Scientist: The target is the thioredoxin-like fold domain-containing protein from Candidatus Saccharibacteria bacterium.
Target sequence: MKVIMLYRPDSEFARSSEQFVREFERRTGKAVEKINIDSPRGIELAQLYGVMSHPAFVATSDDGQFQKMWSGHPLPLIDELNAYADNKR
Starting binder, a nanobody, numbered straight along the chain: QVQLQESGGGLVQPGGSLRLSCAASGTTEPPFLMGWYRQAPGKERELVASIFIDGIAYYAESVEGRFTISRDNVKNTLYLQMNSLKPEDTAMYYCRDYFGTSWGQGTQVTVSS

Co-folded model of the target and the binder:
Amino acid sequence: MKVIMLYRPDSEFARSSEQFVREFERRTGKAVEKINIDSPRGIELAQLYGVMSHPAFVATSDDGQFQKMWSGHPLPLIDELNAYADNKR
Amino acid sequence: QVQLQESGGGLVQPGGSLRLSCAASGTTEPPFLMGWYRQAPGKERELVASIFIDGIAYYAESVEGRFTISRDNVKNTLYLQMNSLKPEDTAMYYCRDYFGTSWGQGTQVTVSS
Repeated sequence: MKVIMLYRPDSEFARSSEQFVREFERRTGKAVEKINIDSPRGIELAQLYGVMSHPAFVATSDDGQFQKMWSGHPLPLIDELNAYADNKR
Repeated sequence: QVQLQESGGGLVQPGGSLRLSCAASGTTEPPFLMGWYRQAPGKERELVASIFIDGIAYYAESVEGRFTISRDNVKNTLYLQMNSLKPEDTAMYYCRDYFGTSWGQGTQVTVSS
């Protein structure tokens, strides 16, 4: 399973969202891919998963099948997100 | 390990105010992201407000304008000022470190006439 974060890097919550991912990765050793929601890939993924609010955390299977989403607020707790994130090591 | 202890709950009349406190111990750094959650009987636990270490805060729509979250990074304490309390605010209130491993015991807030 994989976790991605769709967010807008120039938004008022961008810095806090980036720091959240950094802290999660530091504590767990697991990865969250940050994707600009306005990029071509971000637009495609937002449409595919029905993302209506940002930042959004989307958990998928390795083949991209939707599992869970945390859209907007609240941000996920570490143990909620950790259950879906996978090691890169 | 961060340990959390909530206090300041009680019984108040509608329109009243309470200030909740949460002392965080067992860490050398202030927690990066903290929040207040609440759980009413028969309902799921829900976010009330959260605050980053730099003071940027977020509020649930149902409490925005009435509640104020704050933190003291020197005392390692989280606060929730609750004004204009309503019966629907009745719940057990929990302090949470977003990167922590457990919930505290909570502090009960009861708003009834």

Colleague: Every structure and every binding outcome we discuss comes from a structure prediction model, not from a measurement.

Scientist: The first step makes three changes to the binder together: phenylalanine 32 to tyrosine and leucine 33 to asparagine in CDR1, and aspartate 54 to threonine in CDR2. How does it fare?

Colleague: Predicted binding is sharply reduced, so the start remains the best design so far. There, the binder's Phe32 rests on the target's Gln19 and Phe20, Leu33 also covers Phe20, and Asp54 has no steady contact. With the changes, the model finds no placement it trusts. Polar Asn33 probably suits greasy Phe20 poorly, but the three changes can't be separated.

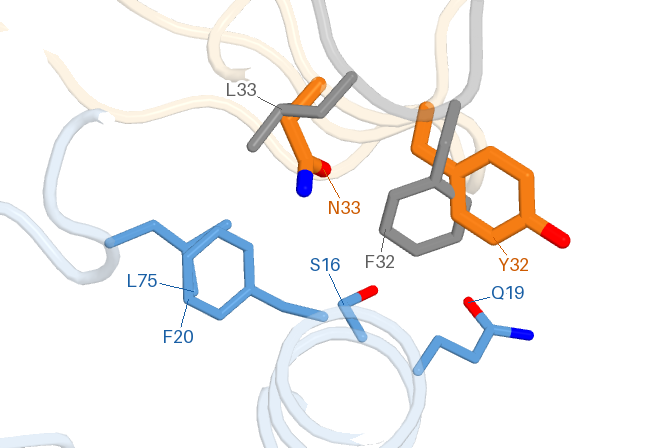
Close-up of phenylalanine 32 to tyrosine and leucine 33 to asparagine, with old side chains gray, new ones orange, and the target's Ser16, Gln19, Phe20 and Leu75 blue. Here and below, any dashes link polar atoms that lie close in one sampled model; only those that persist from model to model count as bonds in the text.

Scientist: Next is a single change in CDR3: tyrosine 98 to methionine.

Colleague: It is predicted to be strongly damaging, and the start stands. Tyr98 lies against the target's Leu75 and Leu77, and its backbone hydrogen-bonds with the backbone of Ile78. With Met98 no reliable pose emerges. Methionine is greasy too, so the likely loss is the aromatic ring.

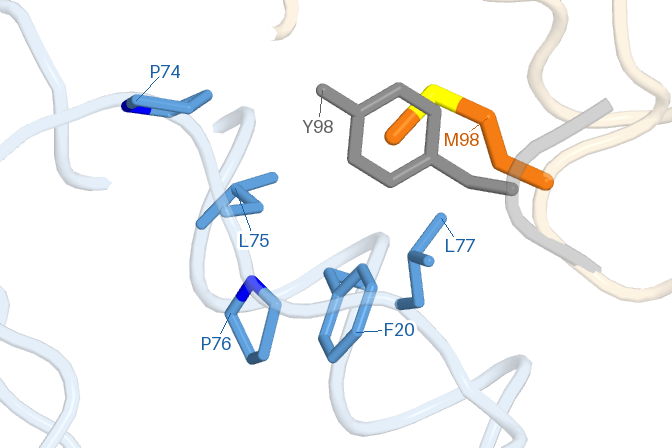
Close-up of tyrosine 98 to methionine, with the target's Phe20, Pro74, Leu75, Pro76 and Leu77.

Scientist: What about tyrosine 98 to aspartate at the same position?

Colleague: This is a far poorer predicted binder, and nothing is carried forward. The contacts at stake are the same: Leu75, Leu77 and the backbone pairing with Ile78. Again the model commits to no binding mode. A negative charge facing two leucines is an unfavorable match, which probably explains the drop.

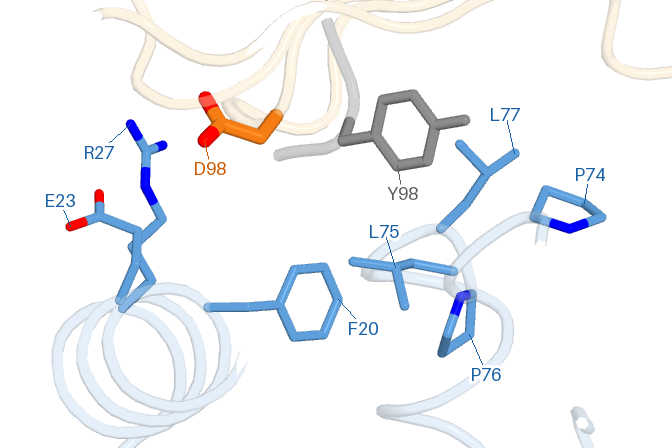
Close-up of tyrosine 98 to aspartate, laid onto the earlier design's pose, with the target's Phe20, Glu23, Arg27, Pro74, Leu75, Pro76 and Leu77.

Scientist: The following step combines phenylalanine 32 to arginine in CDR1, phenylalanine 52 to serine in CDR2, and phenylalanine 99 to leucine in CDR3.

Colleague: Predicted affinity falls steeply, leaving the start in place. Phe32 covers the target's Gln19 and Phe20; Phe52 touches Ser16 and Leu75; Phe99 has the widest reach, over Phe20, Glu23, Phe24, Arg27 and Ile78. All three aromatic rings go at once, and the predicted pose becomes unreliable. Losing that much aromatic surface is a plausible cause, though no one change can be blamed.

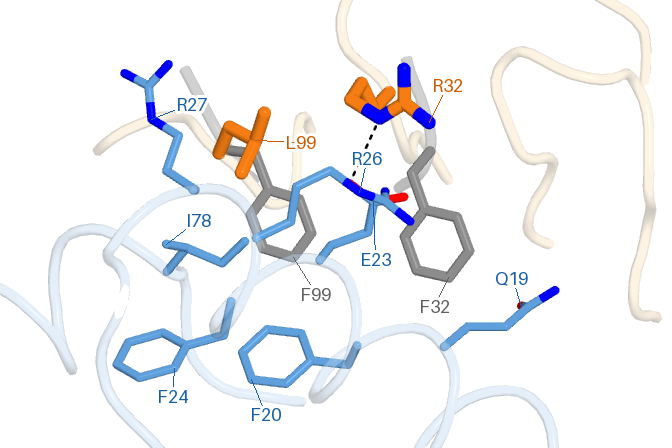
Close-up of phenylalanine 99 to leucine and phenylalanine 32 to arginine, with the target's Gln19, Phe20, Glu23, Phe24, Arg26, Arg27 and Ile78.

Scientist: Now phenylalanine 32 to leucine in CDR1, tyrosine 58 to valine in CDR2, and arginine 96 to proline in CDR3, all together.

Colleague: The trio is predicted to be severely damaging, so the best design so far is still the start. Besides Phe32's contacts, Tyr58 sits on the target's Phe13 and His73, while Arg96 lies on Leu77 and forms a salt bridge with Asp79. No dependable interface is modelled afterward. Proline has no charge to offer Asp79, which may contribute, but the shares of the three remain unknown.

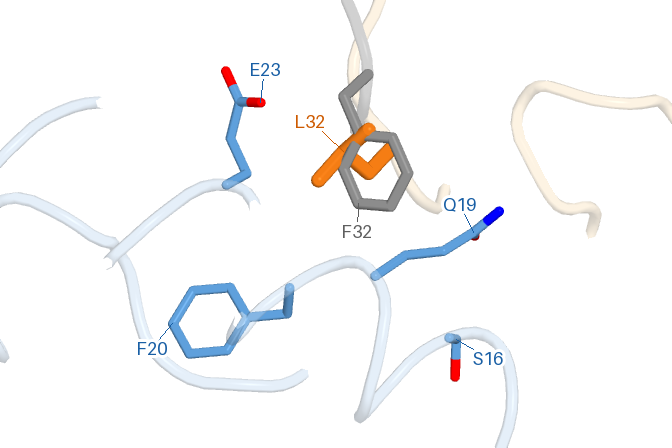
Close-up of phenylalanine 32 to leucine, with the target's Ser16, Gln19, Phe20 and Glu23.

Scientist: Then a single change in CDR2: isoleucine 56 to leucine.

Colleague: Predicted binding is improved, and Leu56 is carried forward. Ile56 only grazes the target's Phe13, whereas Leu56 lies firmly against both Glu12 and Phe13. Nearby, the binder's Leu33 also picks up Leu75. The two side chains are equally large and greasy, so the different branching of leucine probably lets it fit better.

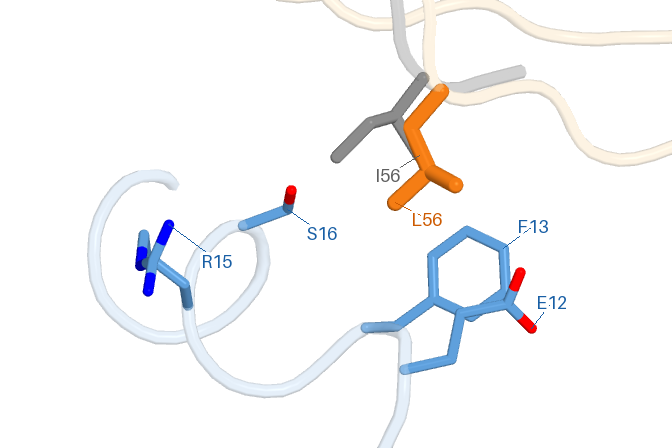
Close-up of isoleucine 56 to leucine, with the target's Glu12, Phe13, Arg15 and Ser16.

Scientist: With Leu56 in place, what does phenylalanine 52 to tyrosine in CDR2 do?

Colleague: It makes a poorer predicted binder, so Phe52 stays. Phe52 now touches the target's Phe13, Ser16 and Leu75, and Tyr52 touches the same three. The contacts therefore don't explain the decline; the added hydroxyl may simply be unwelcome there.

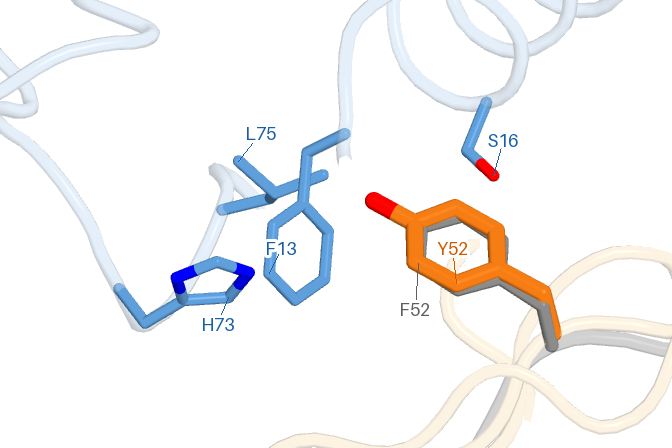
Close-up of phenylalanine 52 to tyrosine, with the target's Phe13, Ser16, His73 and Leu75.

Scientist: Another three-part step: leucine 56 to valine and tyrosine 58 to arginine in CDR2, with phenylalanine 99 to tryptophan in CDR3.

Colleague: Predicted binding is greatly reduced, and the Leu56 design is kept. Leu56 holds the target's Glu12 and Phe13, Tyr58 rests on His73, and Phe99 spans Phe20 through Ile78. Once all three change, the model has no confidence in how the partners meet. Arg58 gives up an aromatic ring for a charge, a possible factor among three that are not isolated.

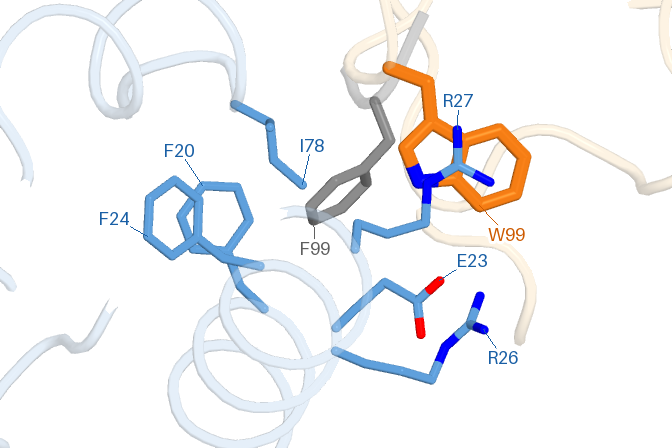
Close-up of phenylalanine 99 to tryptophan, with the target's Phe20, Glu23, Phe24, Arg26, Arg27 and Ile78.

Scientist: Back to position 98 in CDR3, now tyrosine 98 to tryptophan.

Colleague: Predicted affinity rises, making this the best design so far. Trp98 keeps the target's Leu75 and Leu77 and the backbone pairing with Ile78. It also reaches Phe20, and its side chain hydrogen-bonds to the backbone of Leu75. A larger aromatic surface that can still hydrogen-bond plausibly accounts for the gain.

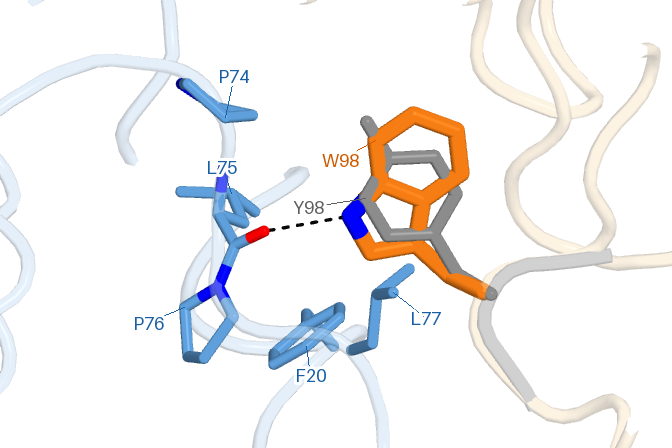
Close-up of tyrosine 98 to tryptophan, with the target's Phe20, Pro74, Leu75, Pro76 and Leu77.

Scientist: On that Trp98 background, consider tyrosine 58 to phenylalanine in CDR2.

Colleague: The change is predicted to be damaging, though not drastically, and Tyr58 is retained. Tyr58 lies on the target's Phe13 and His73; Phe58 keeps only His73. Since the two residues differ by just one hydroxyl, that polar group seems to help here, even though no hydrogen bond from it is modelled.

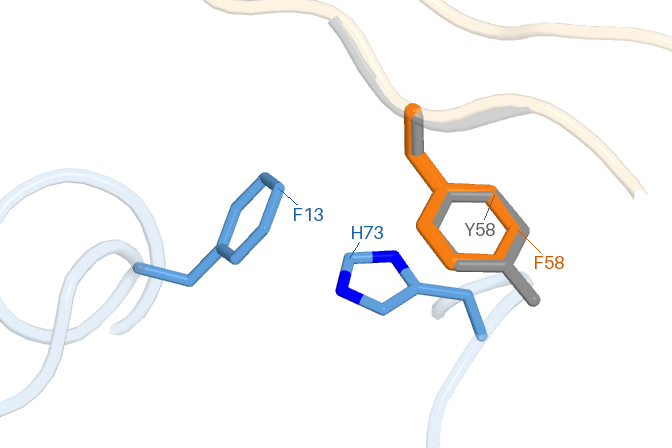
Close-up of tyrosine 58 to phenylalanine, with the target's Phe13 and His73.

Scientist: The next step pairs two CDR2 changes, aspartate 54 to serine and tyrosine 58 to histidine, with phenylalanine 99 to tryptophan in CDR3.

Colleague: It is a much poorer predicted binder, so all three are dropped. Ser54 grazes the target's Ser16 just as Asp54 does, His58 loses Phe13 but keeps His73, and Trp99 retains every contact of Phe99. Elsewhere, the binder's Phe32 gains Ser16, Trp98 trades Leu75 for Pro74, and framework Trp103 lets go of Leu77. The bulkier Trp99 may disturb its neighbors, but the step doesn't isolate it.

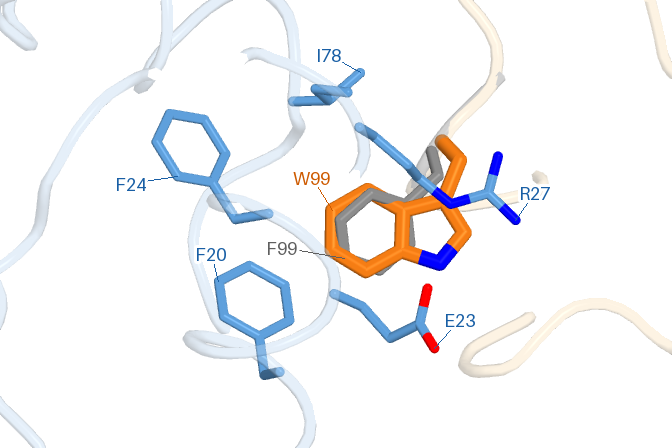
Close-up of phenylalanine 99 to tryptophan, with the target's Phe20, Glu23, Phe24, Arg27 and Ile78.

Scientist: What if position 99 changes alone, phenylalanine 99 to tyrosine?

Colleague: Predicted binding is heavily reduced, and Phe99 remains. Of the target's Phe20, Glu23, Phe24, Arg27 and Ile78, Tyr99 keeps just the last two. The binder's Leu33 also loses Phe20, Arg96 its salt bridge with Asp79, and Trp103 its hold on Leu77. A hydroxyl is probably a poor match for a site lined by two phenylalanines.

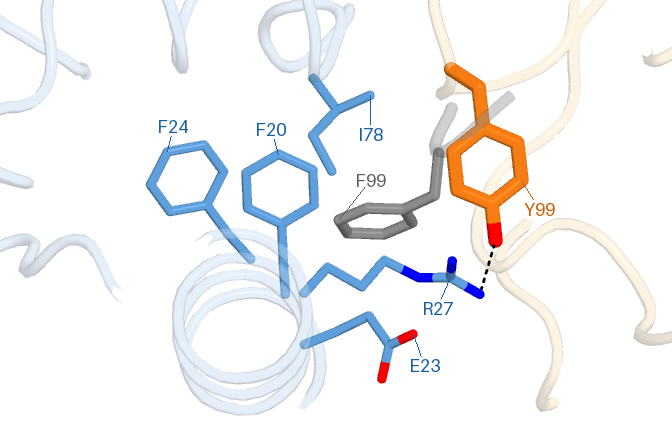
Close-up of phenylalanine 99 to tyrosine, with the target's Phe20, Glu23, Phe24, Arg27 and Ile78.

Scientist: Now three changes at once: phenylalanine 32 to isoleucine and methionine 34 to leucine in CDR1, and glycine 100 to serine in CDR3.

Colleague: Together they give a better predicted binder, and all three are carried forward. Phe32 covers the target's Gln19 and Phe20; Ile32 covers Gln19 and Glu23. Residue 34 has no steady contact before or after, and residue 100 goes from grazing Ile78 and Asp79 to grazing Ile78 only. Phe52 even loses Leu75. These contacts don't explain the improvement, and credit can't be divided among the three.

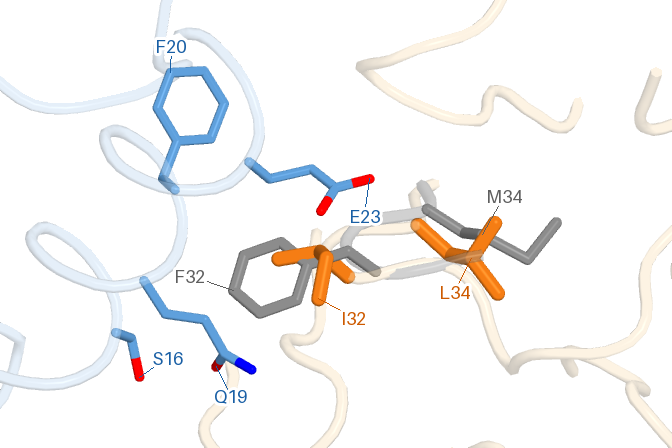
Close-up of phenylalanine 32 to isoleucine and methionine 34 to leucine, with the target's Ser16, Gln19, Phe20 and Glu23.

Scientist: From there, leucine 56 to phenylalanine in CDR2 joins phenylalanine 99 to asparagine and serine 100 to lysine in CDR3.

Colleague: Predicted affinity drops a long way, so the best design so far is unchanged. The step disturbs Leu56 on the target's Glu12 and Phe13, Phe99 on its broad patch, and Ser100 beside Ile78. The modelled complex is no longer trustworthy. Polar Asn99 is likely a bad partner for Phe20 and Phe24, with the other two changes as possible contributors.

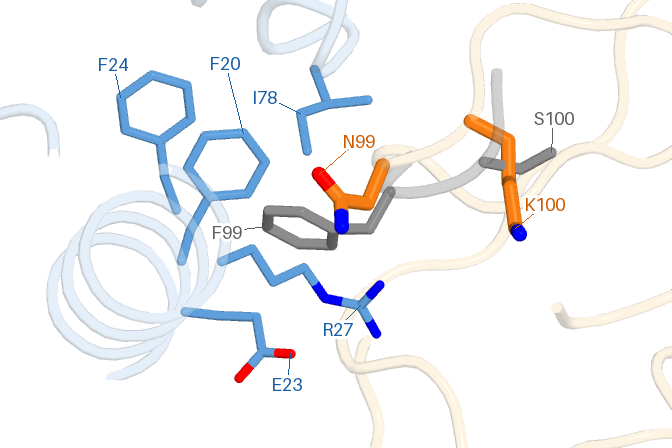
Close-up of phenylalanine 99 to asparagine and serine 100 to lysine, laid onto the earlier design's pose, with the target's Phe20, Glu23, Phe24, Arg27 and Ile78.

Scientist: And leucine 33 to isoleucine in CDR1, tyrosine 58 to asparagine in CDR2, and phenylalanine 99 to valine in CDR3?

Colleague: That combination is predicted to be highly damaging, and none of it is kept. Leu33 touches the target's Phe20 and Leu75, Tyr58 touches Phe13 and His73, and Phe99 spans its usual five residues. No believable pose survives. Val99 is greasy but much smaller than phenylalanine, which may leave the patch poorly covered; the individual effects stay unresolved.

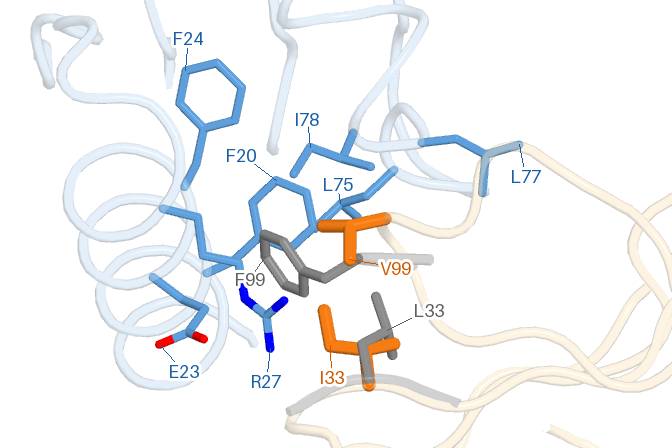
Close-up of phenylalanine 99 to valine and leucine 33 to isoleucine, laid onto the earlier design's pose, with the target's Phe20, Glu23, Phe24, Arg27, Leu75, Leu77 and Ile78.

Scientist: A smaller adjustment in CDR1: isoleucine 32 to valine.

Colleague: Predicted binding is essentially unchanged, so the change is tolerated but not adopted. Val32 rests on the target's Gln19 and Glu23 exactly as Ile32 does, and the binder's Phe52 regains Leu75. The two side chains are both greasy and similar in shape, which fits the even result.

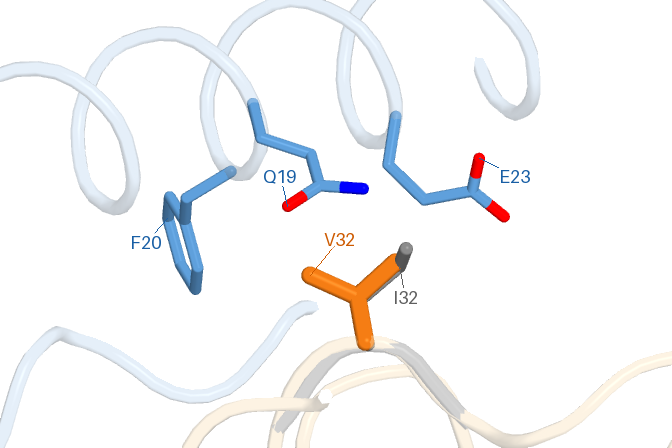
Close-up of isoleucine 32 to valine, with the target's Gln19, Phe20 and Glu23.

Scientist: In CDR2, what follows from leucine 56 to alanine?

Colleague: Predicted affinity falls, and Leu56 stays. Ala56 still meets the target's Phe13 but loses Glu12. Phe52 gains Leu75 and Asp54 gains a hydrogen bond to Ser16, yet neither makes up the difference. Alanine is probably too small to fill the space leucine occupies.

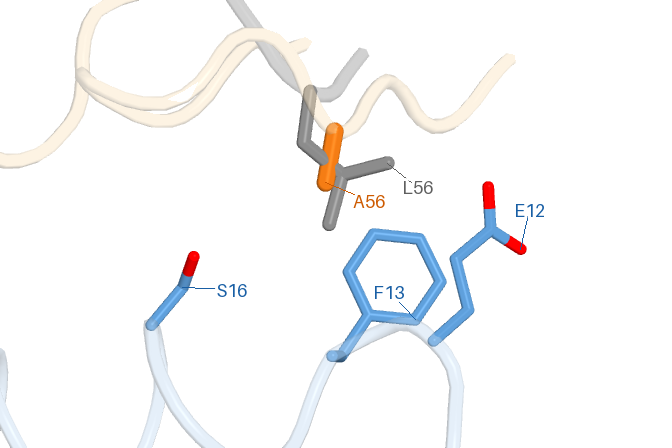
Close-up of leucine 56 to alanine, with the target's Glu12, Phe13 and Ser16.

Scientist: And leucine 56 to glutamine, which is longer but polar?

Colleague: This too is a poorer predicted binder, so leucine is kept. Gln56 stays on the target's Phe13 and adds hydrogen bonds to Ser16 and to the backbone of Glu12, while the backbone of the binder's Phe99 gains one to Arg27. Extra hydrogen bonds don't rescue it, perhaps because a polar side chain pays a price for leaving water.

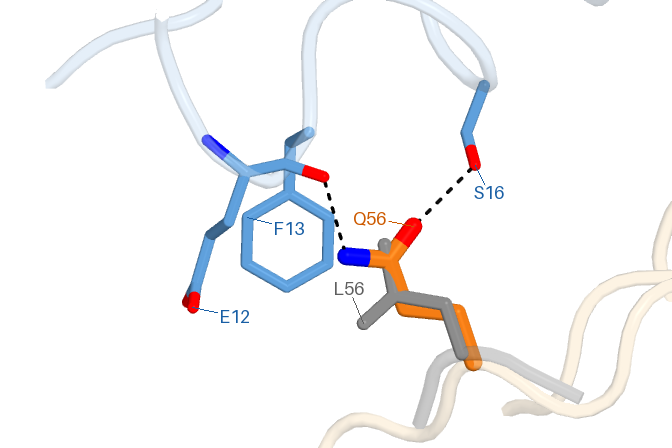
Close-up of leucine 56 to glutamine, with the target's Glu12, Phe13 and Ser16.

Scientist: Finally for CDR2, phenylalanine 52 to glutamine?

Colleague: It is predicted to be profoundly damaging, and Phe52 remains. Phe52 lies on the target's Phe13 and Ser16; with Gln52 the model can't settle on a credible complex. Swapping a greasy ring for a polar chain beside Phe13 is the likely problem.

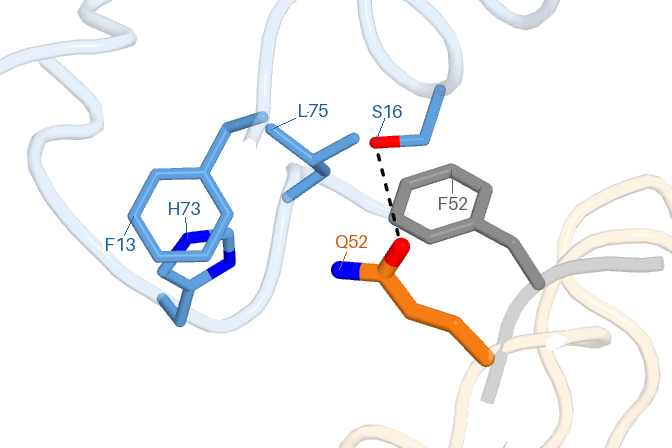
Close-up of phenylalanine 52 to glutamine, with the target's Phe13, Ser16, His73 and Leu75.

Scientist: So which design comes out on top?

Colleague: The one carrying Ile32, Leu34, Leu56, Trp98 and Ser100. It is a far better predicted binder than the start, with a confidently modelled interface.
Best design overall: QVQLQESGGGLVQPGGSLRLSCAASGTTEPPILLGWYRQAPGKERELVASIFIDGLAYYAESVEGRFTISRDNVKNTLYLQMNSLKPEDTAMYYCRDWFSTSWGQGTQVTVSS

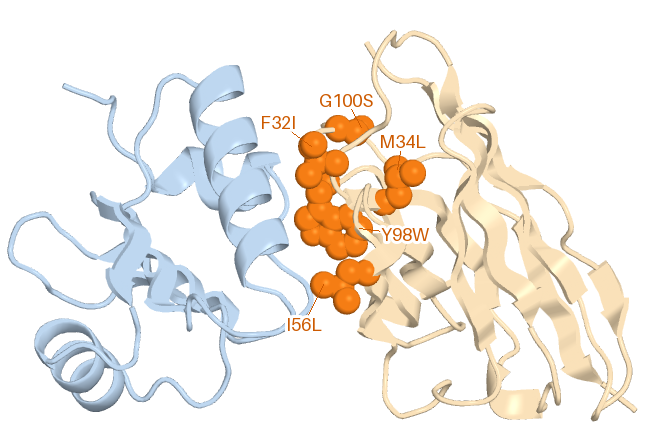
The whole final complex, with the target pale blue, the binder pale orange, and the side chains that differ from the start shown as orange spheres.

Scientist: What does this target want from a binder?

Colleague: The predictions favor a greasy, largely aromatic surface against the target's Phe13, Phe20, Phe24, Leu75, Leu77 and Ile78. In CDR3, position 98 wants a large aromatic, tryptophan above tyrosine; methionine and aspartate are to be avoided. Position 99 wants phenylalanine: tyrosine alone is badly damaging, and every step with leucine, tryptophan, asparagine or valine there also fails, though always alongside other changes.

Scientist: And the CDR2 and CDR1 positions?

Colleague: Position 52 favors phenylalanine, with tyrosine worse and glutamine much worse. Position 56 favors leucine over isoleucine, alanine and glutamine. Position 58 favors tyrosine over phenylalanine, so its hydroxyl is worth keeping. At 32, isoleucine and valine are equally good, but whether isoleucine itself beats phenylalanine is unresolved. Leu33 and Arg96 make useful-looking contacts, yet they change only in combinations, so keeping them is a cautious choice, not a proven need. Above all, the predictions advise against putting polar or charged groups where the binder meets the greasy patch, even when they offer new hydrogen bonds.